Biochemist: The target is a Chryseobacterium ParB/Sulfiredoxin domain-containing protein: MKKTSSIFKKNPEKHDYPAAKDYLELIYDEQKTAGIIKKLTEATTIYKKCKDVFRASELPLLPRENKYVQEDLQKIKKEIKISPILLVRGNNKLIIADGYHRMCASYHLNEDLELPCRLV

The starting antibody Fv is: VH: QVQLQQPGAELVKPGASVKLSCKASGYTSDYLSMNWVKQRPGQGLEWIGNINPFTGKINYNEKFKRKATLTVDTSSSTAYMQLSSLTSDDSAVYYCVRVPIGSPGAIYWGQGTLVTVSA VL: DIVMTQAAPSVSVTPGESVSISCRSSKSLVDSDGYNLLYWFLQRPGQSPQLLIYRASNRASGVPDRFSGSGSGTAFTLRISRVEAEDVGVYYCLQDEQDPDTFGAGTKLELK

Predicted structure:
């Protein structure tokens, strides 16, 4: 029986990095952002519990009815694997550079689900 | 609280076809695939295949590819398996089996349908 | 196809004692993430199979802690301690590493 042992791709897609860059440029200057993106592309994929990433980032769980959370849930239902989460260590809290809605979708499936992440 | 409802028995003649149903109740949108498993009397279990209820994508065990046809009706939360050209080898209990999304520790089996092929 | 072998077709055990059931696969069941995709089911007389253990060693919800799974790669064991009358039935292992999914032939647990 094909069970969903993983709903994630092992590695980020190319388009995940421009999305992360656009977000990080609101926080850091262009040179620092470029350095972070380079480190993310070179990092290895590690695994973190979804609930721990939420606590460290202090971000709210978006409801299942959120449009973008629903889009990610629909991808999972169609057996389209979703990308790993891109994480950056901030001064006071963990920054989700890309994948916040995928993280919310994952939590709704199982709060103990382990997320593949790249963390710099 | 999730239940898979299958008819208890089907009596059919050799050479005919039969369409078995499996109705899911409860949280029916929370699974990726409906699986089908065969068990002949006093014997072990064989995986027939699965179908994704959202896309209709099917994976068959090669042994059953020309015997079984899997379909779904999402509006009624019912999965179907049609068995064609029935012979005595097809006499068995047929289970539908559901695996919830992201929950590898939860696997739900229907009660099974006993198919008896007899002249 | 991956062949799943349960060498013992049956085991007899005195109530309150412990028993182990073996399962071997013809190929490694370790997936790309390091998980052993091996599952244990119990089929009680007249009932559908019930999941006991997933990914070789994890108990399914509601399964008593006297059931435990161990092993990796190609060799796996289900241990049942303090066997009770309700544990009577046929125990099957299943691999989900490679299509088609394949089951062992089963091991029947009987009380002495």
């Amino acid at each position: 029986m094909k069970k969903t042992s993983s709903i994630f791709k092992k590695n980020p897609e190319k388009h995940d990095y421009p999305a992360a860059k656009d977000y990080l440029e609101l926080i850091y200057d262009e040179q620092k952002t470029a350095g972070i993106i380079k480190k993310l592309t070179e990092a290895t994929t590690i695994y973190k519990k979804c609930k721990d990433v939420f606590r460290a980032s202090e971000l709210p769980l978006l409801p299942r009815e959120n449009k973008y959370v629903q889009e990610d849930l629909q991808k999972i239902k169609k057996e389209i694997k979703i990308s790993p989460i891109l994480l950056v260590r901030g001064n006071n809290k963990l920054i989700i550079a890309d994948g916040y809605h995928r993280m919310c979708a994952s939590y709704h499936l199982n709060e103990d689900l382990e997320l593949p992440c790249r963390l710099v | 609280q999730v239940q898979l409802q299958q008819p208890g028995a089907e009596l059919v003649k050799p050479g005919a076809s039969v369409k078995l149903s499996c109705k899911a109740s409860g949280y029916t949108s929370d699974y990726l695939s409906m699986n089908w498993v065969k068990q002949r009397p006093g014997q072990g279990l064989e995986w027939i295949g699965n179908i994704n209820p959202f896309t209709g994508k099917i994976n068959y065990n090669e042994k059953f590819k020309r015997k079984a046809t899997l379909t779904v009706d999402t509006s009624s939360s019912t999965a179907y398996m049609q068995l064609s050209s029935l012979t005595s080898d097809d006499s068995a209990v047929y289970y539908c089996v559901r695996v919830p999304i992201g929950s590898p520790g939860a696997i739900y089996w229907g009660q099974g349908t006993l198919v008896t092929v007899s002249a | 196809d991956i062949v799943m072998t349960q060498a013992a077709p049956s085991v007899s055990v005195t109530p309150g004692e412990s028993v182990s059931i073996s399962c071997r696969s013809s190929k490694s069941l370790v997936d790309s993430d390091g998980y052993n995709l091996l599952y244990w089911f119990l089929q009680r007389p007249g009932q559908s199979p019930q999941l006991l253990i997933y990914r070789a060693s994890n108990r399914a919800s509601g399964v008593p802690d006297r059931f435990s799974g161990s092993g990796s790669g190609t060799a796996f064991t289900l241990r049942i301690s303090r066997v009770e009358a309700e544990d009577v039935g046929v125990y099957y292992c299943l691999q989900d590493e490679q299509d088609p999914d394949t089951f062992g032939a089963g091991t029947k647990l009987e009380l002495k």

Where do they meet?

Structural biologist: All structures and binding effects here are computed, not measured. Numbering is sequential along each chain; H: and L: mark the antibody's heavy and light chains, and target residues have no prefix. L:Asp96, L:Asp99 and L:Asp101 meet the target's Met1, Lys2 and Lys3. CDR-H2 lies against Lys77 through Glu79, and H:Ile101 against Ile76 and Leu109. Each mutant is compared with the reference, the best design so far.

Biochemist: Is binding worse after H:V97S+H:P100T+H:I101L?

Structural biologist: Yes, it is predicted to be far worse. In the reference, H:Val97 touches Met1, H:Ile101 supplies hydrophobic packing, and H:Pro100 has no steady partner. The mutant has no reliable pose, so the cause is unclear.

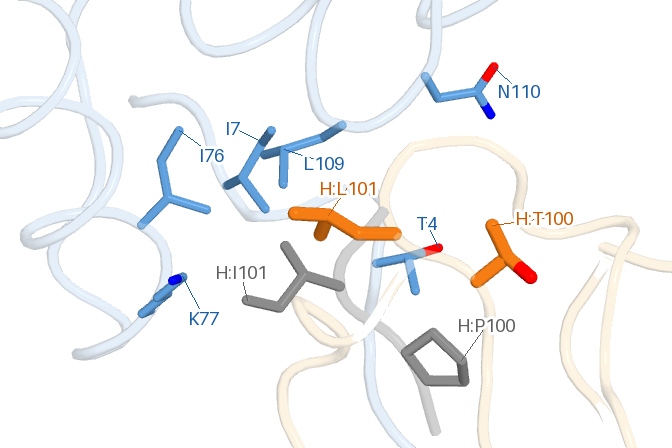
H:I101L and H:P100T near Ile76, Leu109 and Asn110, with old side chains gray, new ones orange and target residues blue. Here and below, any dashes link polar atoms that lie close in one sampled model; some don't hold up in repeat predictions, and the text doesn't count them.

Biochemist: Is H:S29F+H:N52F+H:P53L a gain or a loss?

Structural biologist: A predicted loss. Of the original three, only H:Asn52 engages steadily, hydrogen-bonding to Glu79 and the Lys77 backbone. Phenylalanine cannot make those bonds, which may matter, but the mutant's placement is uncertain.

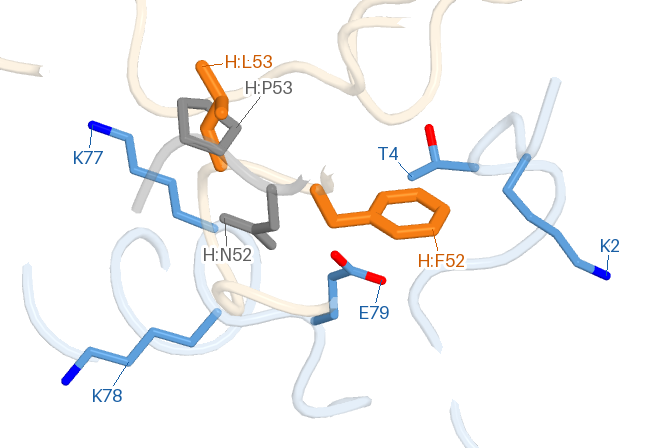
H:N52F and H:P53L, overlaid on the reference pose, near Lys77 and Glu79.

Biochemist: Should we expect improvement from L:D33N?

Structural biologist: Yes, improvement is expected, and this becomes the reference. The aspartate grazes Ser6; the neutral asparagine also brushes Phe8, Lys9, Lys10, Tyr47 and Lys81. Elsewhere, H:Ile107 and L:Leu94 gain packing against Met1, and L:Asp96 against Lys2, while H:Val99 leaves Lys3. The benefit may therefore be indirect.

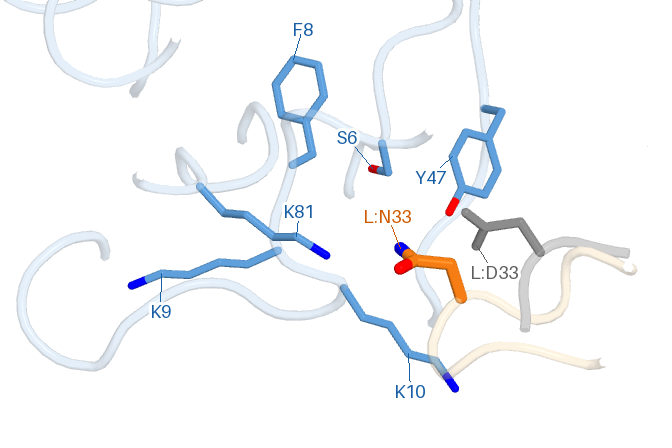
L:D33N near Ser6, Phe8, Lys10 and Tyr47.

Biochemist: Does L:Y39F weaken binding?

Structural biologist: No, predicted binding is about the same, so the reference stays. Without its hydroxyl, the ring gains contact with Thr4, but H:Val99 loses its own, perhaps an even trade.

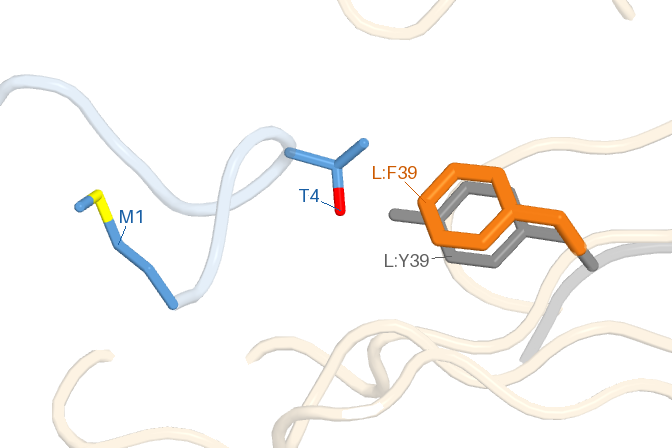
L:Y39F near Met1 and Thr4.

Biochemist: Does H:S29D+H:G102L+L:S32T help or hurt?

Structural biologist: It hurts badly in the prediction. In the reference, H:Ser29 lacks a steady partner, L:Ser32 skims Lys10, and the H:Gly102 backbone hydrogen-bonds to Asn110. Leucine might crowd CDR-H3 there, but no dependable pose shows this.

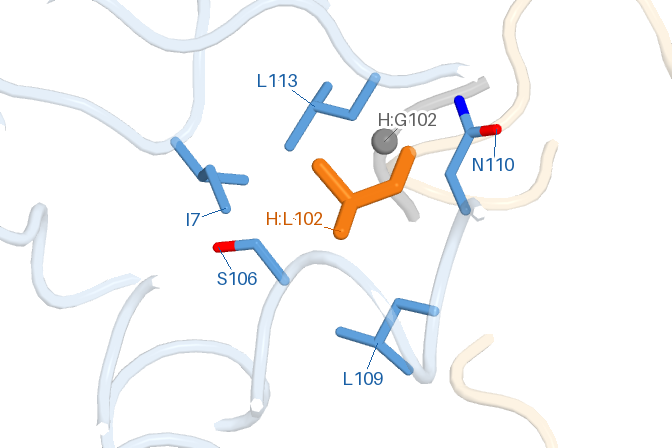
H:G102L near Leu109, Asn110 and Leu113.

Biochemist: Would L:Y35V improve the binder?

Structural biologist: No, expect a decline. This CDR-L1 tyrosine lightly touches Tyr47, which the shorter valine apparently cannot reach. The H:Gly102 bond to Asn110 and some packing against Met1 and Lys3 also go, although contacts with Ile7 and Lys10 appear.

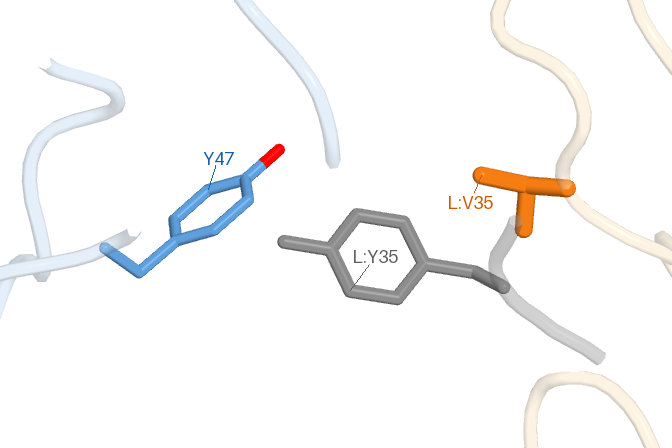
L:Y35V beside Tyr47.

Biochemist: Is H:I107M+L:D31H+L:E97Y worse than the reference?

Structural biologist: Yes, modelled binding is worse. H:Met107 still rests against Met1, but the light-chain substitutions give up faint contacts with Ser5 and Lys2. Other packing is both gained and lost. Removing two acids near a lysine-rich stretch may contribute.

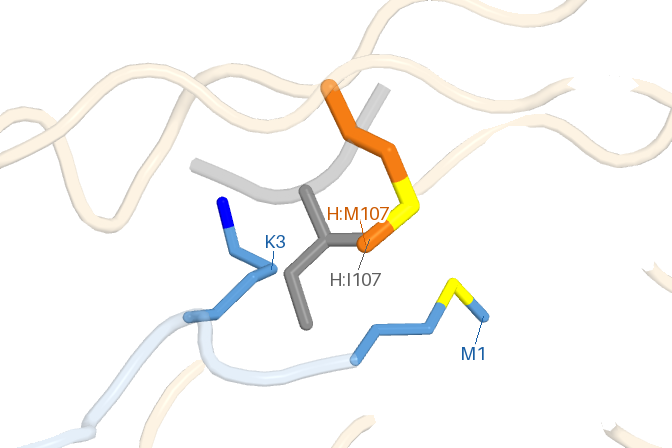
H:I107M near Met1 and Lys3.

Biochemist: Is H:N52S+L:N33F+L:D96E a gain or a loss?

Structural biologist: A large computed loss. It alters H:Asn52, which bonds to Lys77 and Glu79, the glancing L:Asn33, and L:Asp96, which bonds to the Met1 and Lys2 backbone. Without a trustworthy pose, their effects cannot be separated.

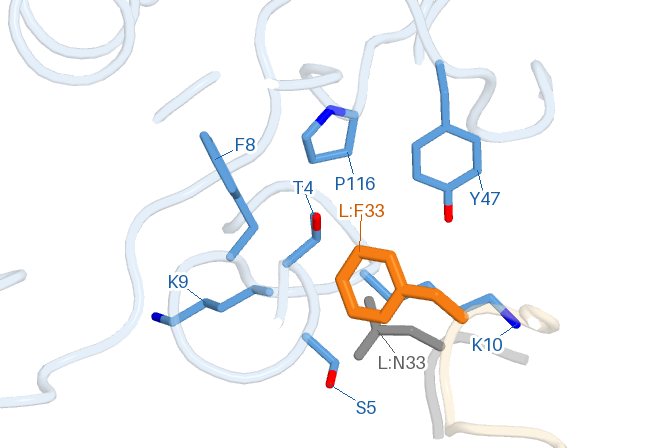
L:N33F near Phe8, Lys9, Lys10 and Tyr47.

Biochemist: If we introduce L:L94K, should binding improve?

Structural biologist: No, expect a steep decline. L:Leu94, in CDR-L3, sits against Met1, and with lysine no convincing pose emerges. A charge probably suits that nonpolar contact poorly.

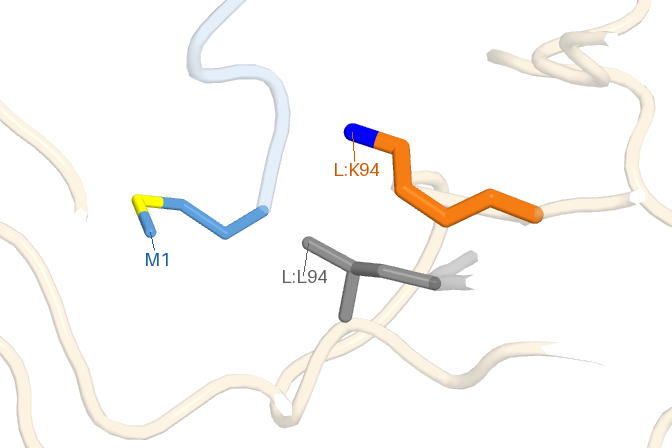
L:L94K beside Met1.

Biochemist: Is binding worse with H:L32G+H:S103L+L:Y35N?

Structural biologist: Yes, far worse, as modelled. It removes side chains that pack against Lys3, hydrogen-bond to Asn110 and graze Tyr47, respectively. Any could matter, and the mutant cannot be placed reliably.

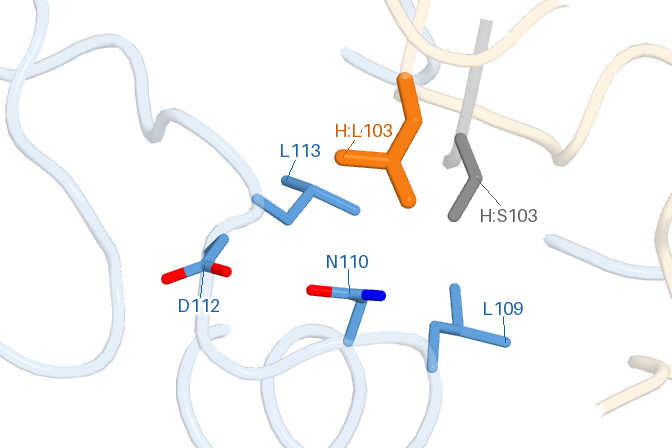
H:S103L near Asn110 and Asp112.

Biochemist: Which way does H:D30E+H:S33A+L:Y35F move binding?

Structural biologist: It is a predicted gain and becomes the reference. The longer H:Glu30 keeps the salt bridge to Arg64 and adds packing and a backbone hydrogen bond with Leu109. L:Phe35 turns a faint touch on Tyr47 into packing, while H:Ala33, like the serine, has no steady partner. The backbone bond to Asn110 passes from H:Gly102 to H:Ile101, and H:Ile107 leaves Met1. No substitution can be credited alone.

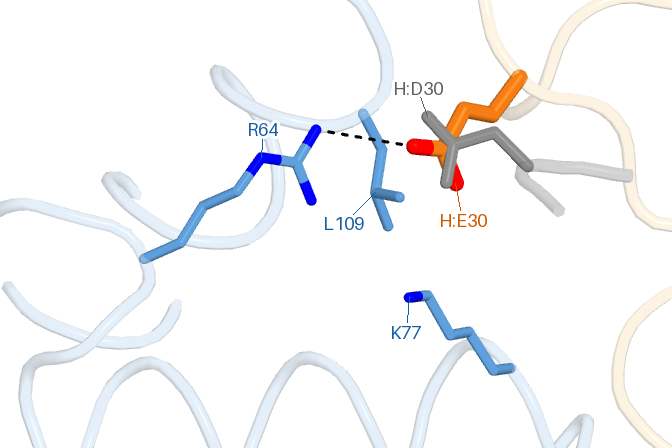
H:D30E near Arg64, Lys77 and Leu109.

Biochemist: Should H:L32Y+H:N52D+H:P100V improve on that?

Structural biologist: Yes, improvement is expected, and all three carry forward. The pose shifts, and the negative H:Asp52 pairs with Lys2 in place of asparagine's bonds to Lys77 and Glu79. H:Tyr32 lacks leucine's Lys77 contact, and H:Val100, like proline, only brushes Asn110. H:Ser29 and H:Tyr31 engage Leu109 as H:Glu30 and H:Ile101 stop packing there. The charge pair or the rearrangement could explain the gain.

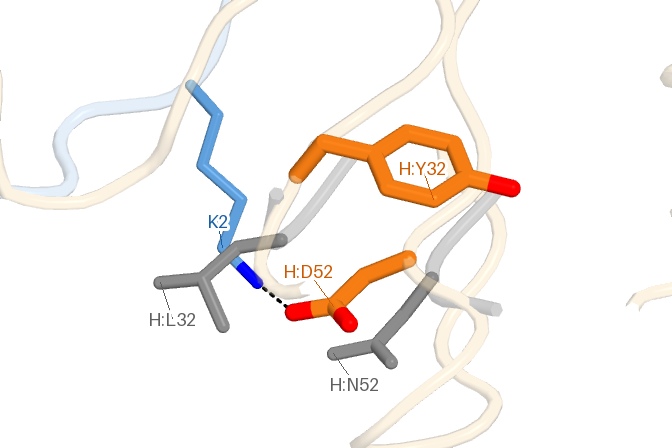
H:N52D and H:L32Y with Lys2, the previous binder overlaid on the new pose.

Biochemist: Does H:N35G+L:F35I+L:R55K bind worse?

Structural biologist: Yes, much worse by prediction. H:Asn35's hydrogen bond and packing with Met1 vanish, as does L:Phe35's contact with Tyr47. L:Lys55 bonds to the Thr4 backbone, whereas arginine pairs with Glu114. The pose moves, and new packing against Lys3 and Ile76 apparently cannot compensate.

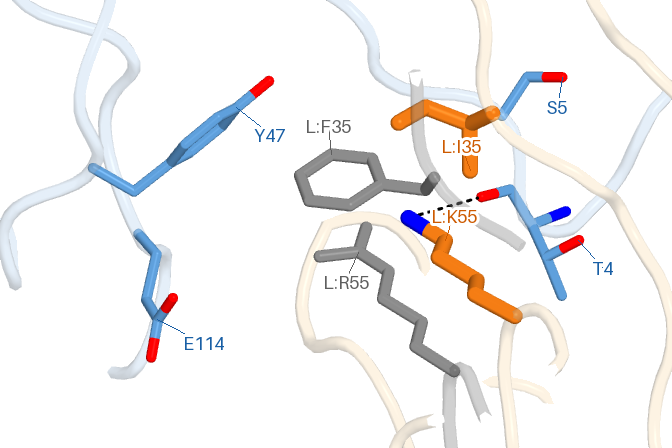
L:R55K and L:F35I near Thr4, Tyr47 and Glu114.

Biochemist: Is H:I101L+L:S32A+L:R55K a gain or a loss?

Structural biologist: A modelled loss. H:Leu101 retains the Lys2 and Asn110 contacts, and L:Ala32 still skims Lys10. Lysine again forfeits the Glu114 salt bridge, suggesting that arginine's reach matters, though packing against Met1, Lys3 and Asn110 also slips elsewhere.

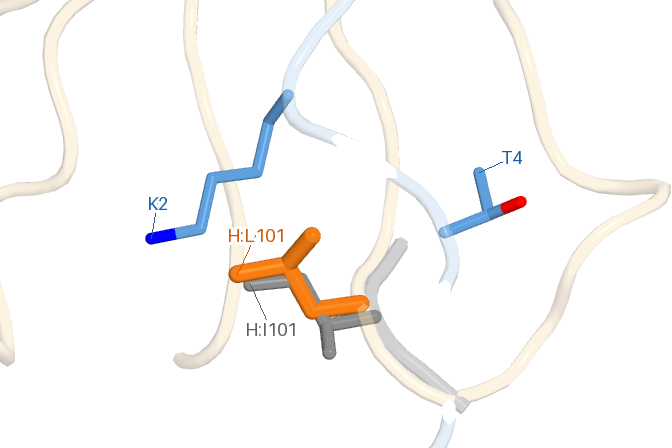
H:I101L near Lys2 and Thr4.

Biochemist: Should we expect improvement from H:I101T+L:L94W+L:D96M?

Structural biologist: No, expect a large decline. In the reference, H:Ile101 meets Lys2 and Asn110, while L:Leu94 and L:Asp96 hold Met1. Tryptophan may crowd that pocket, and methionine lacks aspartate's hydrogen-bonding oxygens, but the pose is too uncertain to tell.

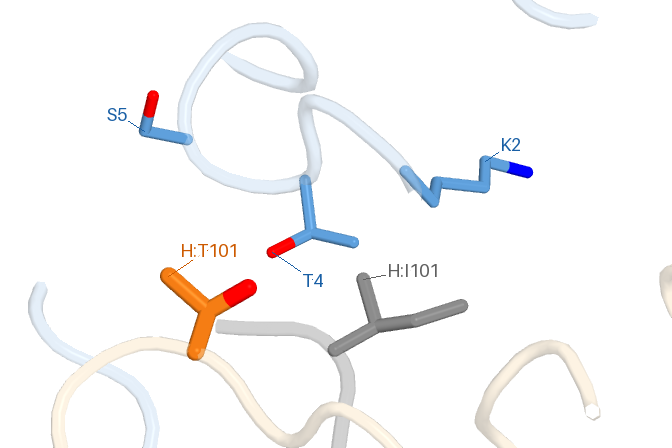
H:I101T, overlaid on the reference pose, near Lys2, Thr4 and Ser5.

Biochemist: Which design is best overall?

Structural biologist: The one carrying H:D30E+H:L32Y+H:S33A+H:N52D+H:P100V+L:D33N+L:Y35F. It is predicted to bind far better than the start, with moderate confidence in its interface: VH: QVQLQQPGAELVKPGASVKLSCKASGYTSEYYAMNWVKQRPGQGLEWIGNIDPFTGKINYNEKFKRKATLTVDTSSSTAYMQLSSLTSDDSAVYYCVRVVIGSPGAIYWGQGTLVTVSA VL: DIVMTQAAPSVSVTPGESVSISCRSSKSLVDSNGFNLLYWFLQRPGQSPQLLIYRASNRASGVPDRFSGSGSGTAFTLRISRVEAEDVGVYYCLQDEQDPDTFGAGTKLELK

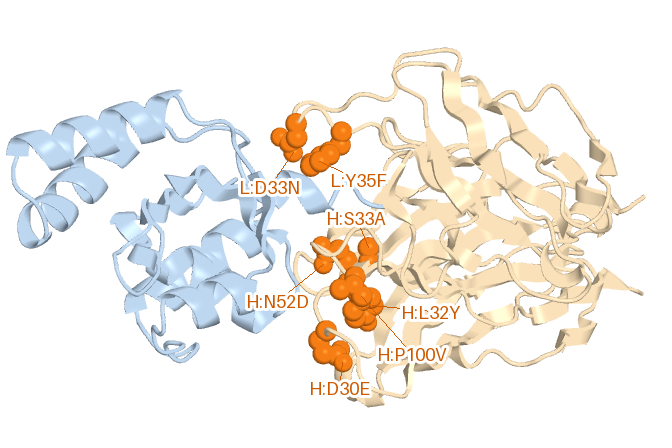
The final complex, with the target pale blue, the binder pale orange and substituted side chains as orange spheres.

Biochemist: What does this target want from a binder?

Structural biologist: The predictions favor surrounding Met1 with nonpolar L:Leu94, H:Val99 and H:Ile107, while H:Asn35, H:Asn50, L:Asp96 and L:Asp101 hydrogen-bond to its backbone. Charges pair around it: H:Asp52 with Lys2, L:Glu97 with Lys3, H:Lys57 with Glu79 and L:Arg55 with Glu114. Aromatic H:Tyr31 and H:Phe54 cover the Leu109 region, and small, polar H:Ser103 bonds to Asn110.

Single substitutions favor neutral L:Asn33 over aspartate and a ring over valine facing Tyr47, and warn against lysine in place of L:Leu94. Combined substitutions suggest, less firmly, avoiding bulk at H:Gly102 and H:Ser103, lysine in place of L:Arg55, and the loss of Met1's hydrogen-bonding partners.